The surface covered by the binder was a patchwork of helices and short loops on a CMP/dCMP-type deaminase domain-containing protein from the Parcubacteria group. Lysine, arginine and glutamate side chains lay among leucine, isoleucine and proline residues, placing charged and nonpolar chemistry side by side.

Target sequence: MKTKDISHTPPYVPIGRNILYVPPTNKYIVEAKEHAKKYSLDKEMPNTSVIVKDGKIIGRGANGSTYHDTHECERVKRNIPTGQGYELCEGCHPKNHGESRAIKNAKDAGHNPKGADLYMWGHWWCCKPCWEAMISAGIKNVYLLENSEILFNKKDPDNIIGNN

Starting binder, a three-helix minibinder of 71 residues: SEEYMAILYAKAEEMRAALQAGDFDEYFDSFDDIMEAYMEFYEELKAAGASEEELEEFMYWYMDLMEQASN

Predicted structure:
């Protein structure tokens, strides 16, 4: 049951885009980690995206919602594969994802995210609707914590999910 | 039903247009609107006596529609 058969390939990356990586000492990843621990409503898989423009944080977004506190997840109920079917469940809606919230929060605060970079701690890939939101907002680079495909991958036995 | 599918298709085209225009707020508002319409139509089909197989086919058709609208 070693990691040899476990996929570390993101389920989706748009043509012409890639995921970049930063070390755990990167100040924006540290900010994202601390924000996720404090504000995420997803106690199993907390994550935060932080948007940076001209050396300043212009928005933060933590994932999660209270919907699943009182409602069964339609994707889980129907055994929908990871990365699919967000349109079936209000709790799984991409508006509840850290990337989308960071963009919305930056714009609500009067900032323009065009040309900014996004840093995400706590997850190892971005869903298609969030990629579309980031592209539409003009996000330039997407950075994740190095080794996120191991650390935040539920299927990887070396993950740190639940131990952070 | 054919009417429900036509309505959902039209809403999905609005969502695609919002994406192409770079209108992030409209894109997610459209996503919400489609999801609400789908859920209503699903329950109406169920109340009208649609079989579990017919409901599942409608669900997968809807998932495919949403996937195509993001391309």
């Amino acid at each position: 049951m070693k990691t040899k058969d476990i996929s570390h390939t993101p389920p989706y990356v748009p043509i012409g885009r890639n995921i970049l990586y930063v070390p755990p000492t990167n100040k924006y990843i540290v900010e994202a980690k601390e924000h996720a621990k404090k504000y995420s409503l997803d106690k199993e898989m907390p994550n935060t995206s932080v948007i940076v423009k001209d050396g300043k944080i212009i928005g933060r977004g933590a994932n999660g919602s209270t919907y699943h506190d009182t409602h069964e997840c339609e994707r889980v109920k129907r055994n929908i594969p990871t990365g699919q079917g967000y349109e079936l469940c209000e709790g799984c809606h991409p508006k509840n994802h850290g990337e989308s919230r960071a963009i919305k929060n930056a714009k609500d605060a009067g900032h323009n995210p065009k040309g900014a970079d996004l840093y995400m701690w706590g997850h190892w890939w971005c869903c298609k609707p969030c990629w579309e939101a980031m592209i539409s907002a003009g996000i330039k680079n997407v950075y994740l914590l190095e080794n996120s495909e191991i650390l935040f991958n539920k299927k990887d036995p070396d993950n740190i999910i639940g131990n952070n | 039903s054919e009417e429900y599918m036509a309505i959902l298709y039209a809403k999905a085209e609005e969502m695609r247009a919002a994406l192409q225009a770079g209108d992030f707020d409209e894109y997610f508002d459209s996503f919400d609107d489609i999801m609400e319409a789908y859920m209503e139509f699903y329950e109406e089909l169920k109340a009208a006596g649609a079989s579990e197989e017919e409901l599942e086919e409608f669900m997968y058709w809807y998932m495919d529609l949403m996937e195509q609208a993001s391309n």

All structures and outcomes described here were computed, and none was tested by experiment. Each round altered the working design, meaning the best one so far, which was initially the starting binder. Residues numbered up to 71 belong to the binder, and those mentioned from 78 upward belong to the target.

The first round combined Y27->W and F31->P in the binder's second helix with Y62->K and M63->F in its third. Y27 had rested against target E132, and F31 against Y86, E87, H93 and P94. Y62 and M63 had both touched L88, with Y62 also hydrogen-bonding to the E87 backbone and M63 reaching I80. The model suggested that the set greatly hindered recognition, and it was dropped. No reliable pose emerged. Proline tends to disrupt a helix, but any of the replacements could have contributed.

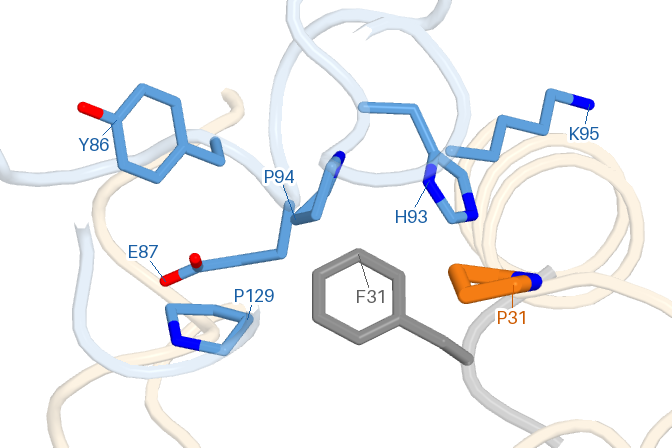
F31->P overlaid on the earlier pose near Y86, E87, H93 and P94, with the old side chain gray, the new one orange and target residues blue. Throughout, dashed lines are the polar contacts of just the one model drawn; the description keeps to bonds found in a majority of the models.

The second round made F24->K, where a ring in the second helix had lain against target I103, K104 and A133. Contact with the target was expected to weaken severely, so F24 stayed. The variant could not be placed with confidence, plausibly because it brought a positive charge onto a partly nonpolar patch already bordered by lysine.

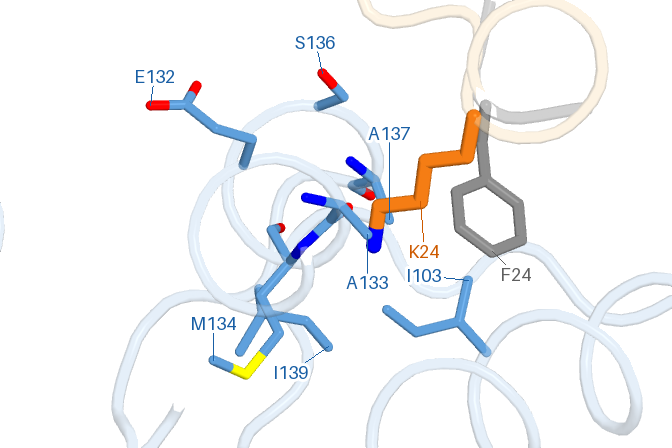
F24->K overlaid on the earlier pose near target I103, A133 and A137.

The third round tried F31->Y, adding a hydroxyl to the ring that met target Y86, E87, H93 and P94. The modeled complex suggested essentially unchanged binding, and the working design stood. Tyrosine hydrogen-bonded to the E87 backbone and reached P129, but lost Y86. The site apparently tolerated the hydroxyl without rewarding it.

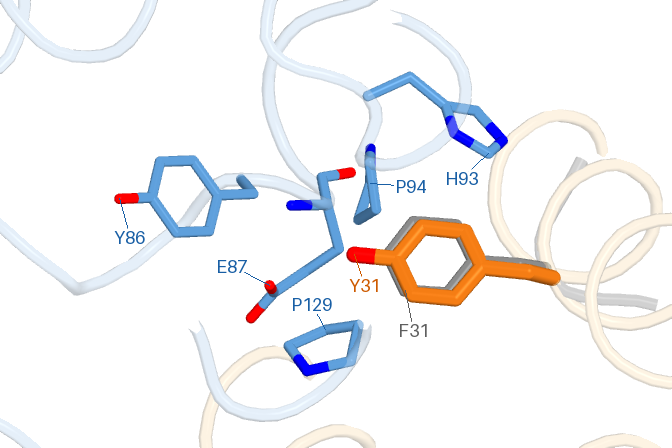
F31->Y with target Y86, E87, H93, P94 and P129.

In the fourth round, F28->I replaced a second-helix ring that had pressed on target P94, K95 and S100. This binder far outperformed its parent in the prediction and became the working design. I28 only grazed H93, K95, S100 and A133, yet its neighbors gained: F24 reached A137, D25 formed a salt bridge with K107, and Y27 hydrogen-bonded to the P129 backbone. S70 lost its packing against K128. The smaller side chain may have let the helix settle more favorably.

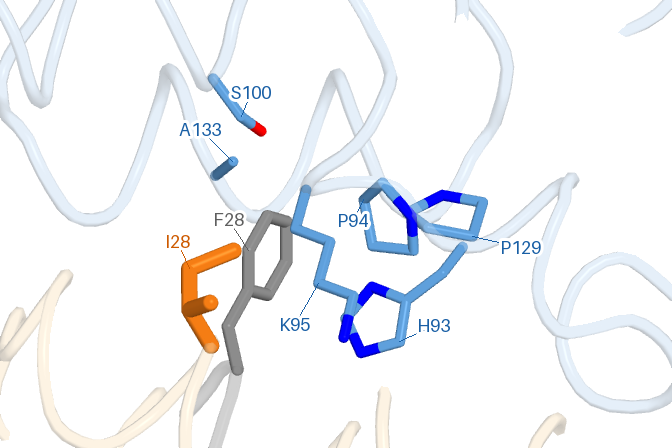
F28->I with target H93, P94, K95, S100 and A133.

The fifth round introduced E67->I in the third helix, where the glutamate had formed a salt bridge with target K128. Predicted binding deteriorated sharply, and E67 was retained. No dependable pose was found. Isoleucine could not pair with the lysine's charge, which suggested that the salt bridge helped secure this end of the helix.

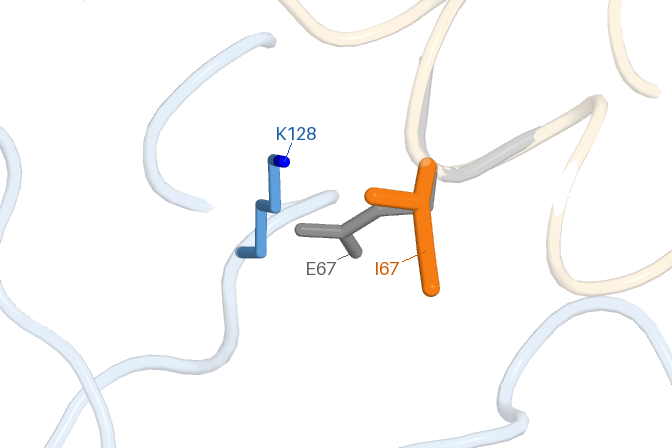
E67->I overlaid on the earlier pose beside target K128.

The sixth round joined G22->N, F24->Q, M39->N and M66->K. Loop residue G22 had brushed target S136, while F24 by now spanned S100, I103, K104, K107, A133, S136 and A137. M39 had touched C89 and E90, and M66 had touched E87. With these replacements, computed binding weakened drastically, and none was kept. The complex had no trustworthy arrangement, perhaps because so much nonpolar surface had become polar at once.

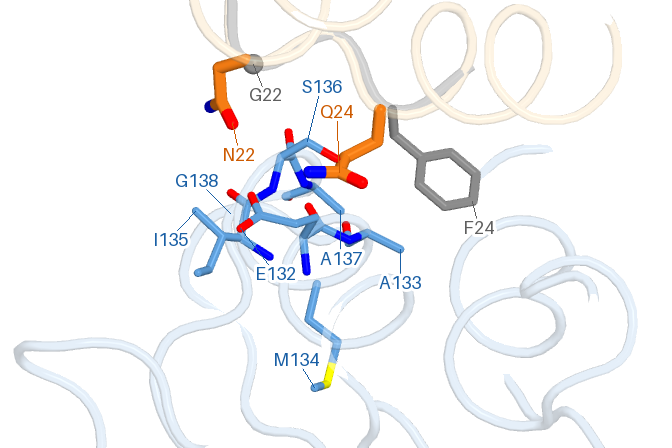
F24->Q and G22->N overlaid on the earlier pose near target A133, S136 and A137.

The seventh round made Y62->F. The tyrosine had leaned on target E87 and L88 and hydrogen-bonded to the E87 backbone. The model suggested that this seriously hindered recognition, so Y62 remained. No convincing pose survived. Since only the hydroxyl had been removed, its bond to the backbone was probably an important anchor.

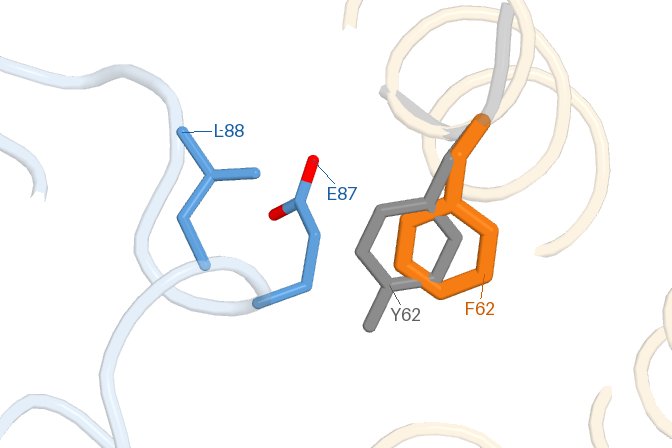
Y62->F overlaid on the earlier pose beside target E87 and L88.

The eighth round brought together Y27->F, I28->F, F31->W and S70->T. Y27 had bonded to the target's P129 backbone and touched E132 and A133, and I28 had skimmed the area around K95. F31 had covered E87, H93, P94 and P129, while S70 had bonded to K128 and touched E132. Contact was expected to weaken greatly, and the set was discarded. W31 added Y86 and F28 pressed on H93, P94 and S100, but F27 made no lasting contact and T70 only slight ones. F24 lost S100 and A137, and the D25 salt bridge disappeared. The fourth round's gains seemed to have been undone, although no single replacement could be blamed.

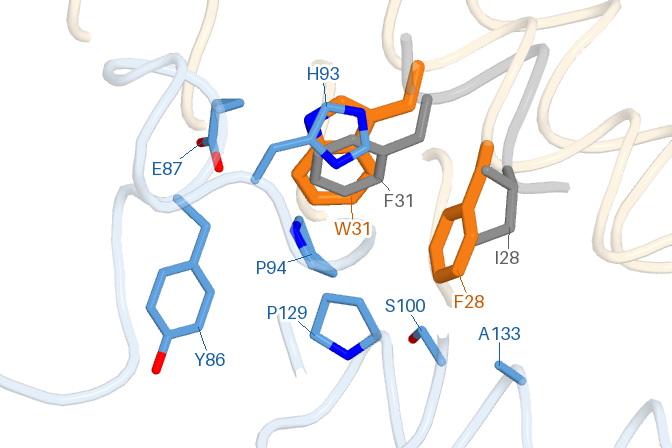
F31->W and I28->F with target Y86, E87, H93, P94 and S100.

The ninth round tested G22->D in the loop before the second helix, where glycine had scarcely reached target S136. The modeled complex suggested no real change in binding, and the replacement was not adopted. Aspartate rested more fully on S136, but this peripheral contact seemed to matter little.

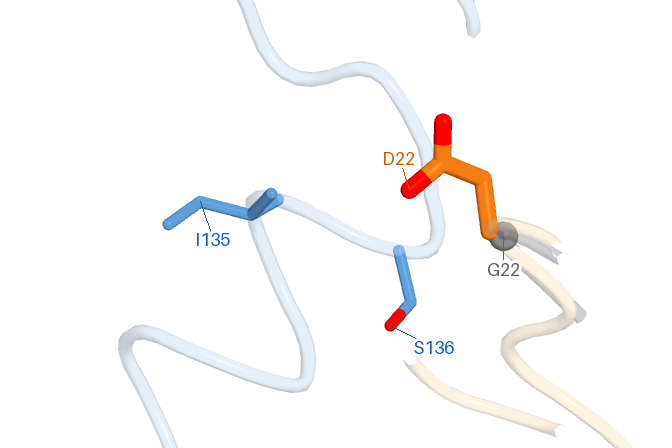
G22->D with target I135 and S136.

The tenth round combined G22->S, F24->Y, Y62->H and M63->Q. G22 had grazed target S136, F24 had covered the patch around I103 and A133, Y62 had bonded to the E87 backbone, and M63 had touched I80 and L88. This binder was predicted to fall far short of the working design and was set aside. Its placement was uncertain. Losing Y62 might have sufficed, given the seventh round, but the effects could not be separated.

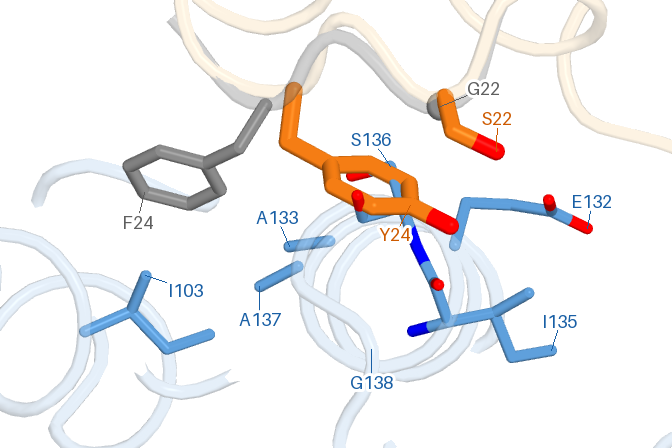
F24->Y and G22->S overlaid on the earlier pose near target I103, A133, S136 and A137.

In the eleventh round, F31->N replaced the ring lying over target E87, H93, P94 and P129. Predicted binding deteriorated steeply, and F31 stayed. No credible pose was obtained. A short polar amide probably could not cover the histidine and proline rings as phenylalanine and tyrosine had.

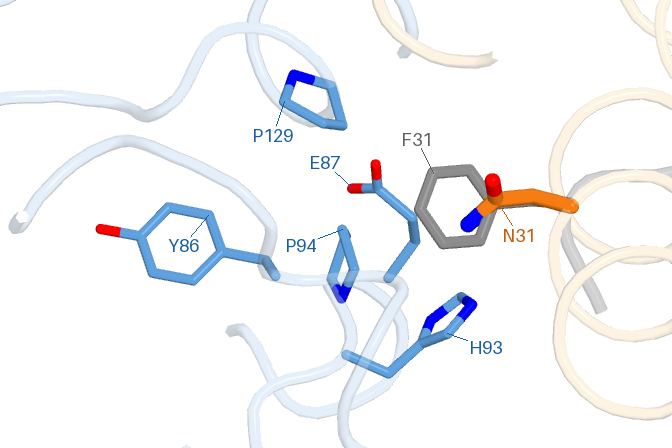
F31->N with target Y86, E87, H93, P94 and P129.

The twelfth round made G22->D, F31->W, M66->I and S70->G. G22 had brushed target S136, F31 had occupied the site around H93 and P94, M66 had touched E87, and S70 had bonded to K128. With this set, computed binding plainly improved, and all four replacements entered the working design. W31 added Y86, D22 rested on S136, I66 kept E87, and G70 merely skimmed K128 and E132. Y27 and the N71 backbone gained hydrogen bonds to E132, while M35 lost E90. The larger ring may have helped, but the credit could not be assigned, especially as W31 had also appeared in the eighth round.

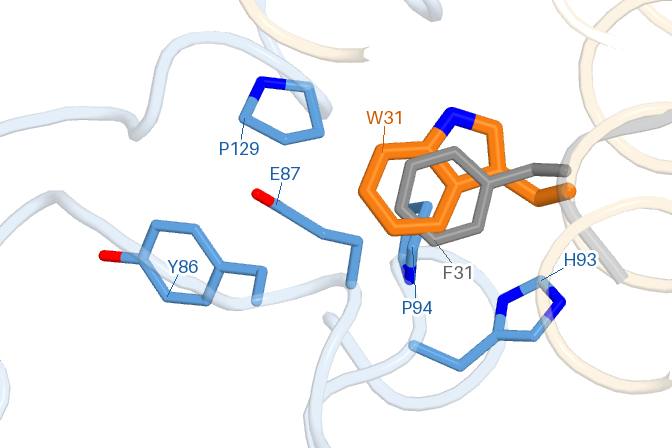
F31->W with target Y86, E87, H93, P94 and P129.

The thirteenth round tried W31->M, where tryptophan had spanned target Y86, E87, H93, P94 and P129. The model suggested greatly hindered recognition, and W31 was kept. Methionine held H93, P94 and P129 but gave up Y86 and E87. M35 regained E90, while hydrogen bonds from D32 to H93 and from the N71 backbone to E132 were lost. Nonpolar character was evidently not enough, and the site seemed to need a broad aromatic face.

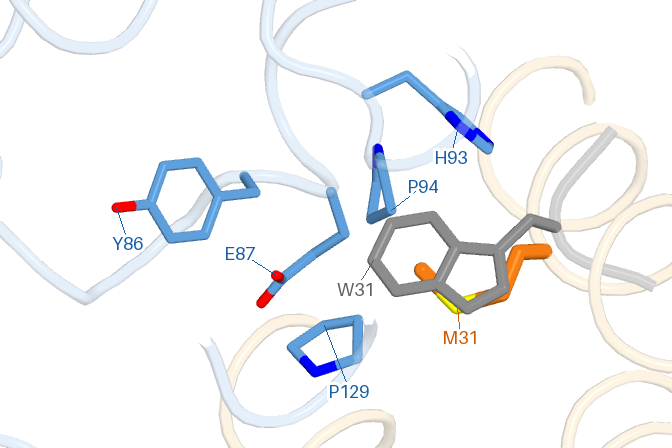
W31->M with target Y86, E87, H93, P94 and P129.

The fourteenth round introduced Y27->E. The tyrosine had hydrogen-bonded to target E132 and the P129 backbone while lying against E132 and A133. Contact was expected to weaken severely, so Y27 remained. The model found no secure pose. Glutamate would have lacked both the ring and the hydrogen-bond donor, and was probably repelled by E132.

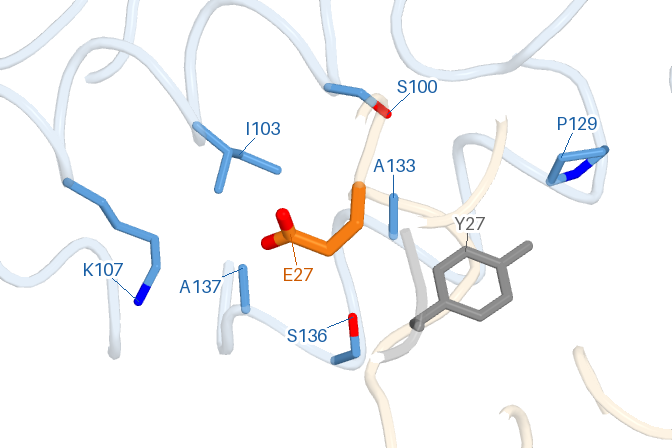
Y27->E overlaid on the earlier pose near target P129, A133 and S136.

The fifteenth round applied F24->Q alone, at the ring spanning the target patch around I103, K104, A133 and A137. Modeling suggested much looser binding, and F24 was retained. The variant had no reliable placement. Because neutral glutamine fared poorly as lysine had, loss of the nonpolar ring was a likelier explanation than charge alone.

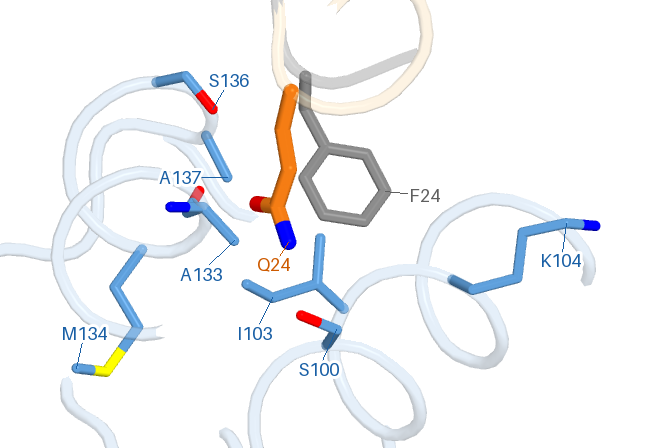
F24->Q overlaid on the earlier pose near target I103, K104, A133 and A137.

The sixteenth round made G70->M at the end of the third helix, where glycine had only skimmed target K128 and E132. This binder clearly outperformed its parent in the prediction and became the working design. Methionine settled against K128, P129 and E132. Hydrogen bonds to E132 from Y27 and the N71 backbone were lost, as was one from the E67 backbone to K128. Packing against proline and the carbon stems of the charged residues apparently outweighed those losses, and methionine also suits a helix better than glycine does.

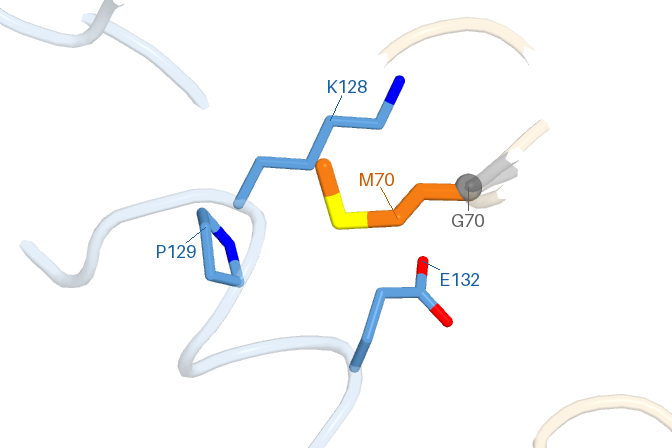
G70->M with target K128, P129 and E132.

The seventeenth round combined D23->L, M35->S, M39->I and I66->R. Loop residue D23 had grazed target S136, M35 had lain on E87, C89 and H93, M39 on C89, and I66 on E87. Predicted binding deteriorated greatly, and the set was dropped. No pose could be trusted. Shortening M35 may have left a gap, though that replacement was never tested alone.

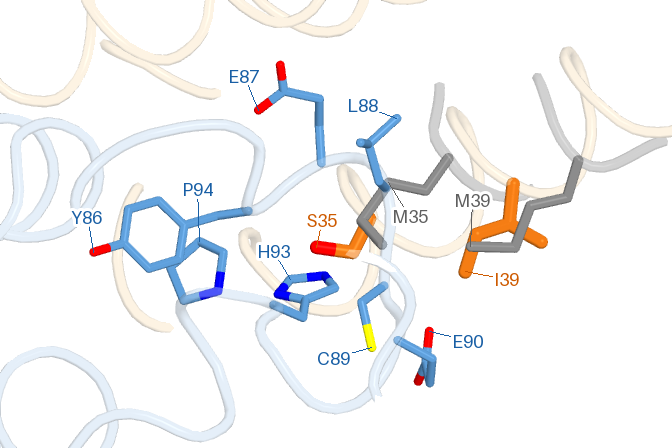
M35->S and M39->I overlaid on the earlier pose near target E87, C89, E90 and H93.

The eighteenth round applied D22->G, removing the side chain that rested on target S136. Computed binding held roughly steady, and the working design kept D22. Glycine again made only glancing contact. As in the ninth round, the choice seemed immaterial, implying that the twelfth round's gain came from its other replacements.

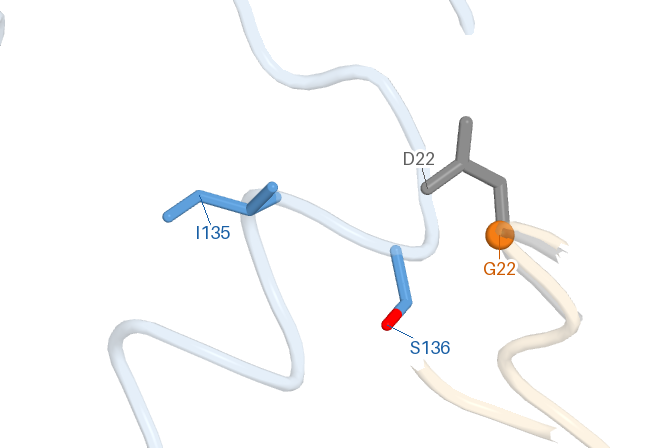
D22->G with target I135 and S136.

The nineteenth round made I28->Q, where isoleucine had lightly touched target H93, P94, K95 and S100. The model suggested that this strongly hindered recognition, and I28 stayed. No well-defined pose emerged. Such light contacts did not explain so large a loss, but with both phenylalanine and glutamine ranking below isoleucine, the position seemed to suit a compact nonpolar side chain.

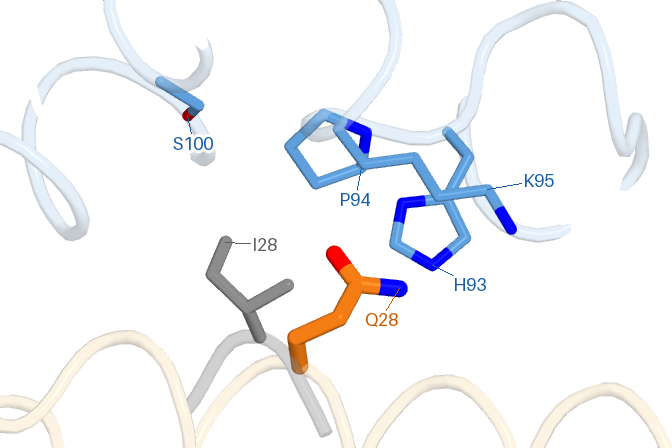
I28->Q overlaid on the earlier pose near target H93, P94, K95 and S100.

The best design overall was the one from the sixteenth round, carrying G22->D, F28->I, F31->W, M66->I and S70->M relative to the start. Its interface was modeled with confidence, and its predicted binding was far better than the starting binder's.

Final sequence: SEEYMAILYAKAEEMRAALQADDFDEYIDSWDDIMEAYMEFYEELKAAGASEEELEEFMYWYMDLIEQAMN

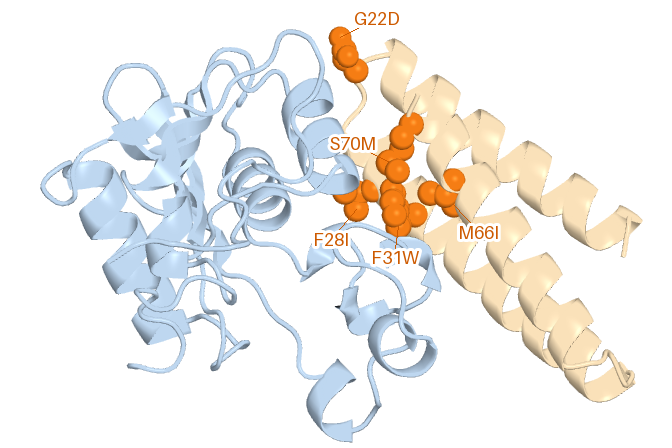
The final complex, with the target pale blue, the binder pale orange and side chains that differ from the start as orange spheres.

The predictions favored a binder built around aromatic anchors: phenylalanine at 24 on the target's I103 and A133 patch, a broad ring at 31 over H93 and P94, and tyrosines at 27 and 62 bonding to the backbones of P129 and E87. They also favored compact isoleucine at 28, glutamate at 67 opposite K128, and methionine at 70 against P129. Position 22 accepted glycine or aspartate. The salt bridges from D25 and D32 and the packing of M35, M39, M63 and I66 supported the modeled interface but were never tested singly. The replacements to avoid were polar or charged residues at 24, an acid at 27, bulky or polar residues at 28, nonaromatic ones at 31, and those removing the hydroxyl at 62 or the charge at 67.